Side-chain swaps in a minibinder for an enterococcal PTS subunit IIA

The target is PTS lactose/cellobiose transporter subunit IIA from Enterococcus avium: MRKQMEAIQAAKAGNMGQADSKIHDAEQAIVEAHHSQTDMLTKEAQGEKTEITLLTVHSQDHLMTSIAFCDLAKEVIGLYDYLQRS

The starting minibinder, which serves as the first template, is: SKKDELERKIDFLVDELLRFVLFQAEDTFALIKVVAAKGSSPEARRAVRMLMEEEEELFSILEEYEIEDEELSKEAKELKKEFEEFKKKFNQ

This is the structural model for those sequences.
């Protein structure tokens, strides 16, 4: 969430290149976290049992929330870009 | 001006994004309290400390990016106060 907020502030200040760079960094982190989740799902489909704890659920929720937050931040950045070109 | 009015509306949307950060902080704090209440094993204490680091990061975001909505800002400050009180007791 921090990198997305940094990107929004960069866009508000007119620094769209910096905003795009920080969004790209955030998306890379999300991809890496999602690979770990996909690996867990693949193992369970292959018959391995995975223990589910509150910490496991919390981590999954944080990943999904971060994906949605990133998508919304990109929309807000687009709105600042539009405002500054108008 | 129309640009100033539009910018204020975009700033409001940023406040709504900060509401997501506050929701995450509320959920993380609830989990911290649950894990801490289950015991003081080295594993439980390590998990609490890891979650507290996450909670600190969420509060740093809420404090760095000024919340414009007064009720949301008050909620964030109240949660931060409760978390700081919890930290003092946990570290004793």
């Amino acid at each position: 969430m921090r990198k997305q907020m940094e990107a929004i502030q960069a866009a508000k200040a007119g620094n769209m290149g910096q905003a795009d760079s920080k969004i790209h960094d955030a998306e890379q982190a999300i991809v890496e976290a999602h690979h770990s989740q996909t690996d867990m799902l693949t193992k369970e489909a292959q018959g391995e049992k995975t223990e589910i704890t509150l910490l496991t659920v919390h981590s999954q929720d944080h990943l999904m929330t971060s994906i949605a937050f990133c998508d919304l931040a990109k929309e807000v950045i687009g709105l600042y870009d539009y405002l500054q070109r108008s | 001006s129309k640009k100033d009015e539009l910018e204020r509306k975009i700033d409001f949307l940023v406040d709504e994004l900060l509401r997501f950060v506050l929701f995450q902080a509320e959920d993380t704090f609830a989990l911290i309290k649950v894990v801490a209440a289950k015991g003081s094993s080295p594993e439980a204490r390590r998990a609490v400390r890891m979650l507290m680091e996450e909670e600190e990061e969420l509060f740093s975001i809420l404090e760095e990016y000024e919340i414009e909505d007064e009720e949301l800002s008050k909620e964030a400050k109240e949660l931060k106060k409760e978390f700081e009180e919890f930290k003092k007791k946990f570290n004793q």

All structures here are modelled rather than measured, so every effect on binding is a prediction.

For binding to the target, L31A with E54A is predicted to be harmful. In the template, binder Leu31 rests against target Leu54 and His58, and binder Glu54 hydrogen-bonds to that histidine. Ala31 only grazes His58 and Ala54 has no stable contact, so the loss probably reflects a weaker hold on the histidine.

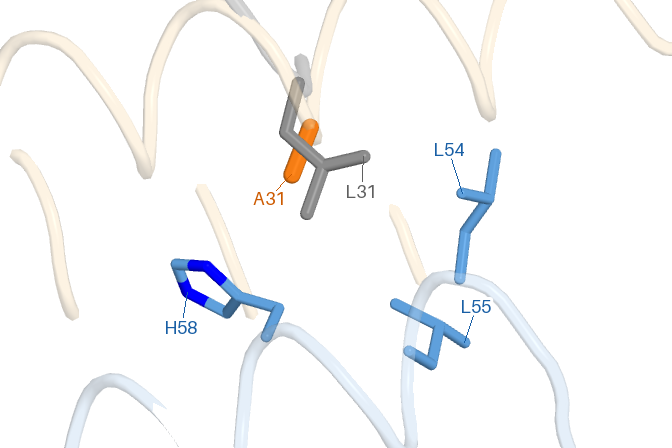
The L31A swap near target Leu54, Leu55 and His58, with the old side chain in gray, the new one in orange and target residues in blue. The close-ups each come from a single predicted structure, whose polar contacts are dashed; the description keeps to bonds found in a majority of the models.

The swaps L6P, S60E and I61V weaken modelled binding relative to the template. Binder Glu60 turns a hydrogen bond with target Arg2 into a salt bridge, and Val61 exchanges target Met1 for Met5. Binder Pro6, however, loses target Tyr82, and neighbouring contacts with target Leu83 disappear, perhaps because proline disturbs the first helix.

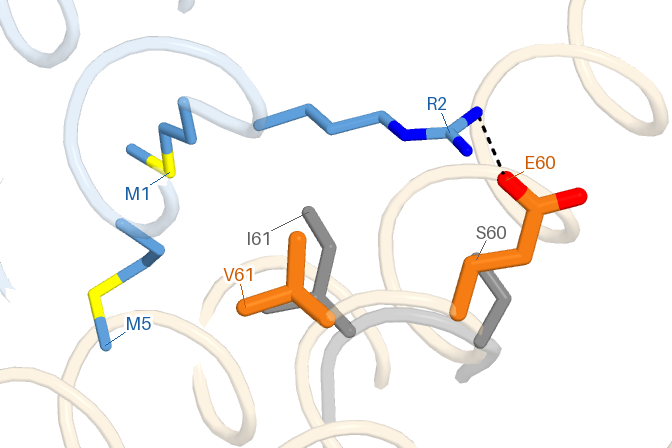
I61V and S60E beside target Met1, Arg2 and Met5.

The variant carrying K3L and T28Y is predicted to be a much weaker binder. In the template, binder Lys3 meets target Leu83 and Ser86, while Thr28 lies against target His58. Tyrosine may be too bulky there, but the variant has no reliable docked structure in which to check this.

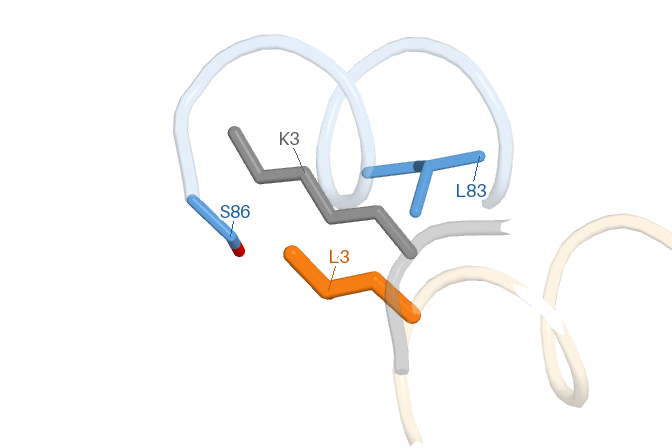
K3L beside target Leu83 and Ser86.

Combining L17S and Y65T is expected to be very harmful to binding. Binder Leu17 normally contacts target Phe69 and Leu72, and Tyr65 covers target Met5 and Gln9. The variant cannot be placed with confidence, plausibly because small polar side chains serve these largely nonpolar patches poorly.

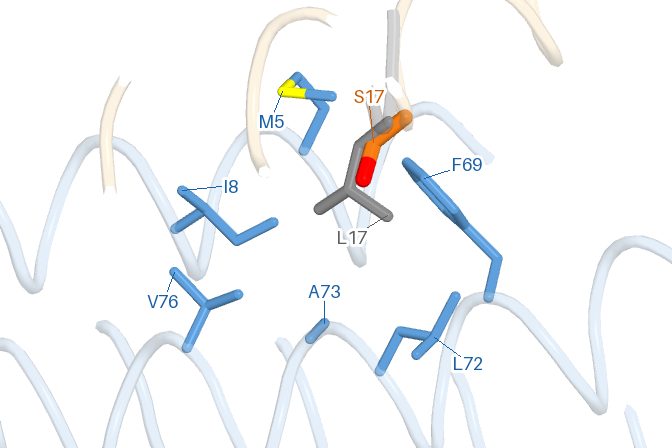
L17S among target Met5, Ile8, Phe69, Leu72, Ala73 and Val76.

With D11F, F20W and Q24A, computed binding is essentially unchanged. Binder Trp20 keeps the phenylalanine's contacts with target Phe69 and Leu72 and adds Thr65 and Ala68. Binder Phe11 gives up the salt bridge to target Lys12 and the hydrogen bond to Tyr80, and Ala24 leaves target His62. Gains and losses may cancel.

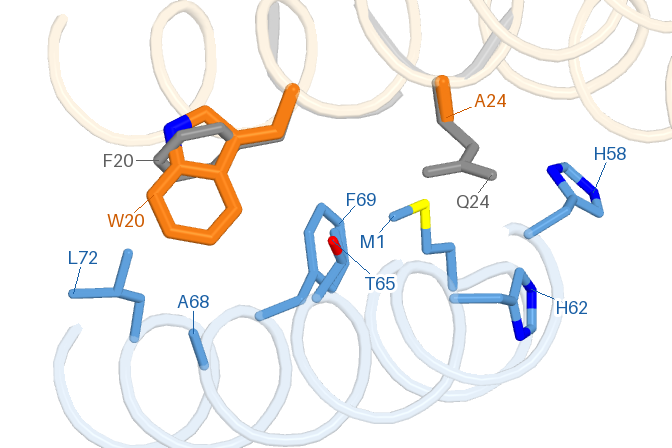
F20W and Q24A with target Met1, His58, His62, Thr65, Ala68, Phe69 and Leu72.

The L13R, E54D and I61V variant is modelled as a weaker binder than the template. Binder Asp54 retains the hydrogen bond to target His58 but no longer packs against it, and Val61 loses target Met1. Binder Arg13 only brushes target Glu75, Val76 and Leu79, forming no salt bridge that might offset the thinner packing.

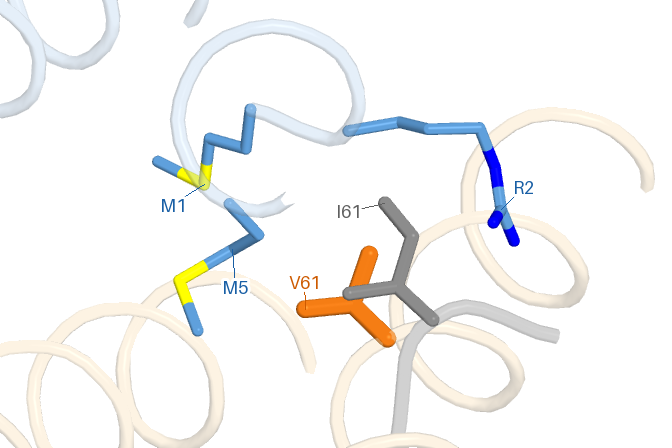
I61V beside target Met1, Arg2 and Met5.

For predicted binding, E7I, L31T and Y65H are together of little consequence. Binder Ile7 and His65 preserve their predecessors' contacts, with target Leu83 and with Met5 and Gln9 respectively. Binder Thr31 loses target Leu54, but binder Val34 takes up that contact, which may compensate.

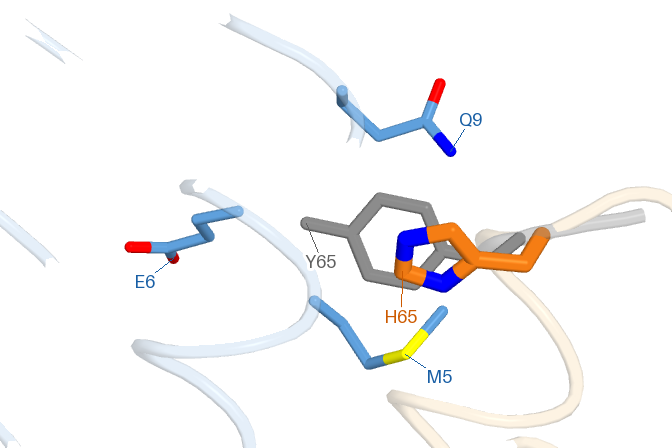
Y65H beside target Met5, Glu6 and Gln9.

Pairing E5P with Y65L lowers computed binding. Binder Leu65 touches target Met5 and Gln9 just as tyrosine does, and position 5 has no lasting contact in either form. The swapped residues' contacts do not explain the decline, though proline, which lacks a backbone amide hydrogen, may unsettle the first helix.

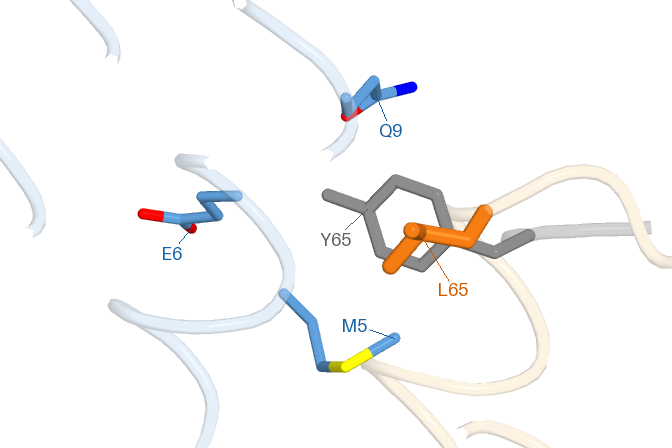
Y65L beside target Met5, Glu6 and Gln9.

A variant with E54W, E57Q and I61V is expected to bind far more weakly. It yields no dependable complex. The swaps remove the binder carboxylates that engage target His58 and Arg2, and shorten the side chain lying against target Met1. Any of these could contribute.

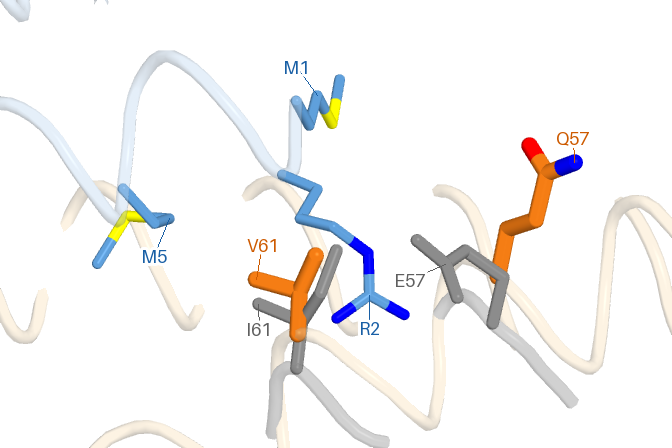
I61V and E57Q beside target Met1, Arg2 and Met5.

The set R19E, D27R and I67V is predicted to benefit binding, and becomes the template. Binder Asp27 has no steady partner, whereas Arg27 forms a salt bridge with target Asp61. Positions 19 and 67 stay off the interface. Matching the target's negative charge is the likeliest explanation, although no variant isolates it.

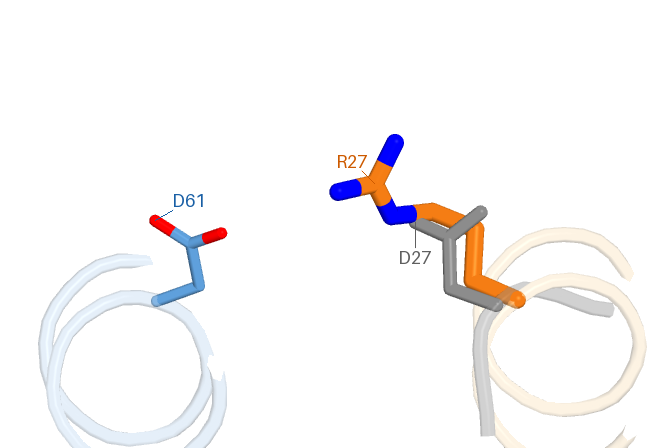
D27R beside target Asp61.

Against this template, L17Q, L18M and V35I sharply weaken modelled binding, leaving no trustworthy pose. The original binder residues contact target Phe69 and Leu72 (Leu17), Met5 (Leu18) and, marginally, Leu55 (Val35). Two swaps are conservative, so suspicion falls on glutamine, which again puts a polar group at position 17.

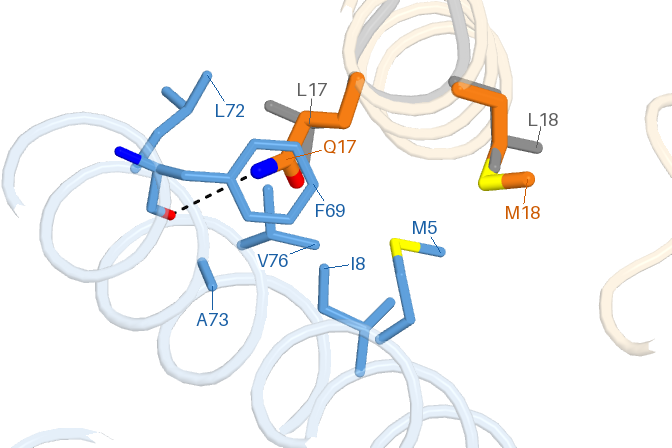
L17Q and L18M among target Met5, Ile8, Phe69, Leu72, Ala73 and Val76.

The F20L and Y65L variant is a stronger binder in the prediction, and both swaps are carried forward. Binder Leu20 keeps target Thr65 and Phe69 while trading Met1 for Ala68. Binder Leu65 keeps target Met5 but releases the polar Glu6 and Gln9. Smaller side chains may let the helices settle differently, since binder Leu13 now packs against target Glu75 and Val76. The result also suggests that proline caused the earlier decline with Y65L.

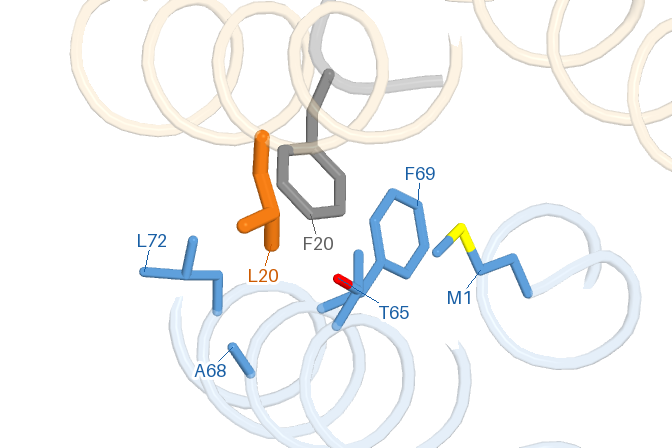
F20L among target Met1, Thr65, Ala68, Phe69 and Leu72.

Together, K2N and E64Y do great harm to computed binding. Binder Asn2 loses the lysine's contact with target Tyr82. Binder Glu64 forms a salt bridge with target Arg2 and lies against Met5, whereas Tyr64 merely skims Arg2 and Glu6. Losing the charge pair probably matters, though both ends of the interface change at once.

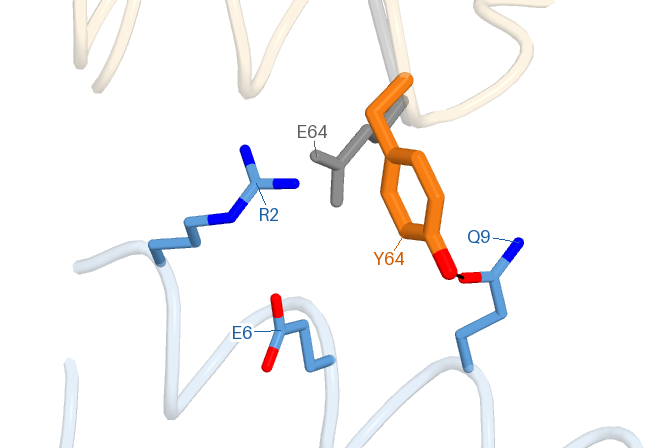
E64Y near target Arg2, Glu6 and Gln9, with the old binder laid onto the new pose.

With L6V, E16Q and L17A, predicted binding improves, and this variant becomes the template. Binder Val6 adds target Leu79 to its contacts with Tyr82 and Leu83, while Gln16, like glutamate, scarcely reaches target Leu72. Binder Ala17 still contacts target Phe69 and Leu72, suggesting that this site needs nonpolar character more than bulk. A closer fit could explain why binder Val14 now meets target Val76 and Leu65 meets target Ile8.

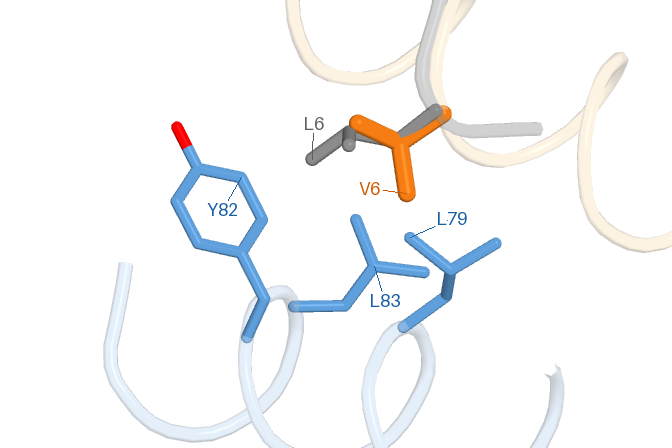
L6V beside target Leu79, Tyr82 and Leu83.

The variant bearing Q24K, L51Q and E64D is expected to bind more weakly. Binder Lys24 loses the hydrogen bond to target Thr65 but gains polar bonds to His58 and Asp61. Binder Gln51 hydrogen-bonds to target His58 at the cost of packing on it and Leu55, and the shorter Asp64 loses the salt bridge to target Arg2. The new polar bonds apparently fail to repay these losses.

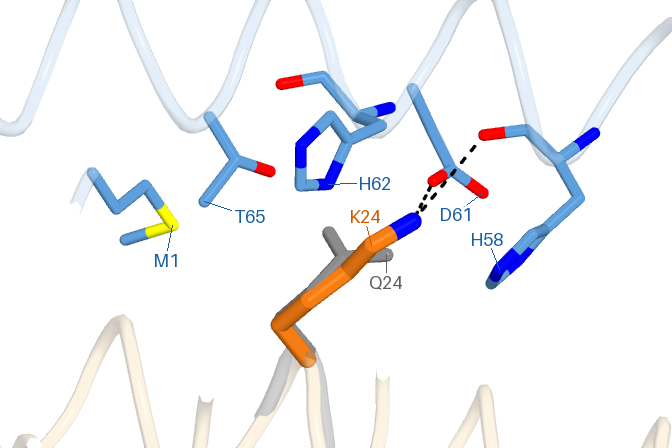
Q24K among target Met1, His58, Asp61, His62 and Thr65.

For modelled binding, A17L with I61V is detrimental. Binder Leu17 touches the same target residues as alanine, Phe69 and Leu72, and Val61 adds Phe69 to Met1 and Met5. Elsewhere, binder Val14 loses target Val76, Leu65 loses Ile8, and Glu57 loses its salt bridge to Arg2. Leucine may undo the closer fit, but every variant containing I61V also fares worse, so the cause remains ambiguous.

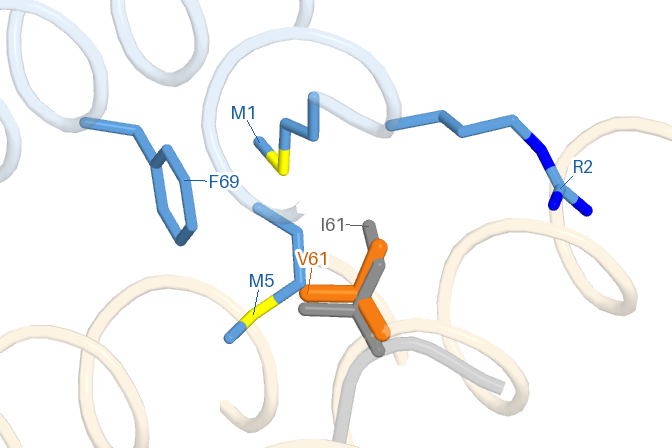
I61V beside target Met1, Arg2, Met5 and Phe69.

The best design overall carries L6V, E16Q, L17A, R19E, F20L, D27R, Y65L and I67V. It has a confidently modelled interface and is predicted to bind far better than the start: SKKDEVERKIDFLVDQALELVLFQAERTFALIKVVAAKGSSPEARRAVRMLMEEEEELFSILEELEVEDEELSKEAKELKKEFEEFKKKFNQ

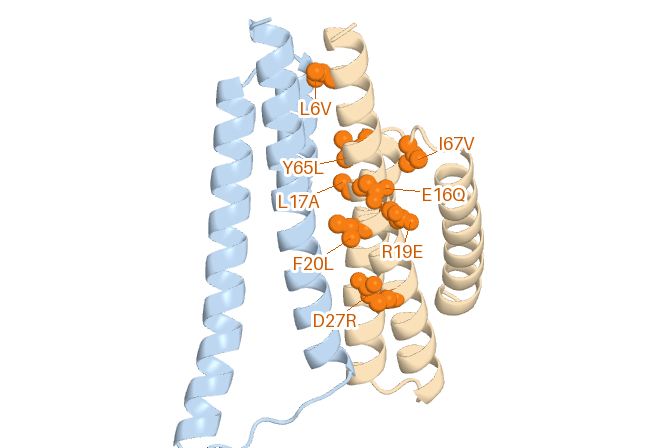
The whole final complex, with the target in pale blue, the binder in pale orange and side chains that differ from the start as orange spheres.

The predictions favor a binder whose first helix lays compact nonpolar side chains along the target surface from Ala68 to Leu83, using Val6, Ile10, Leu13, Val14, Ala17, Leu20 and Val21. On the second helix, binder Leu58, Ile61 and Leu65 cover target Met1, Met5 and Ile8, while Leu51 joins Leu31 of the first helix around target Leu54, Leu55 and His58. The favored polar partners are binder Glu57 and Glu64 for target Arg2, Glu54 for target His58, and Gln24 for target Thr65. Arginine at binder position 27 also appears useful, although its bridge to target Asp61 is not a steady feature of the final model.

Because the swaps come in groups, the cautions are inferences. The predictions disfavor proline early in the first helix, polar side chains at binder position 17, valine at 61, and shortening or replacing the glutamates that face target Arg2 and His58.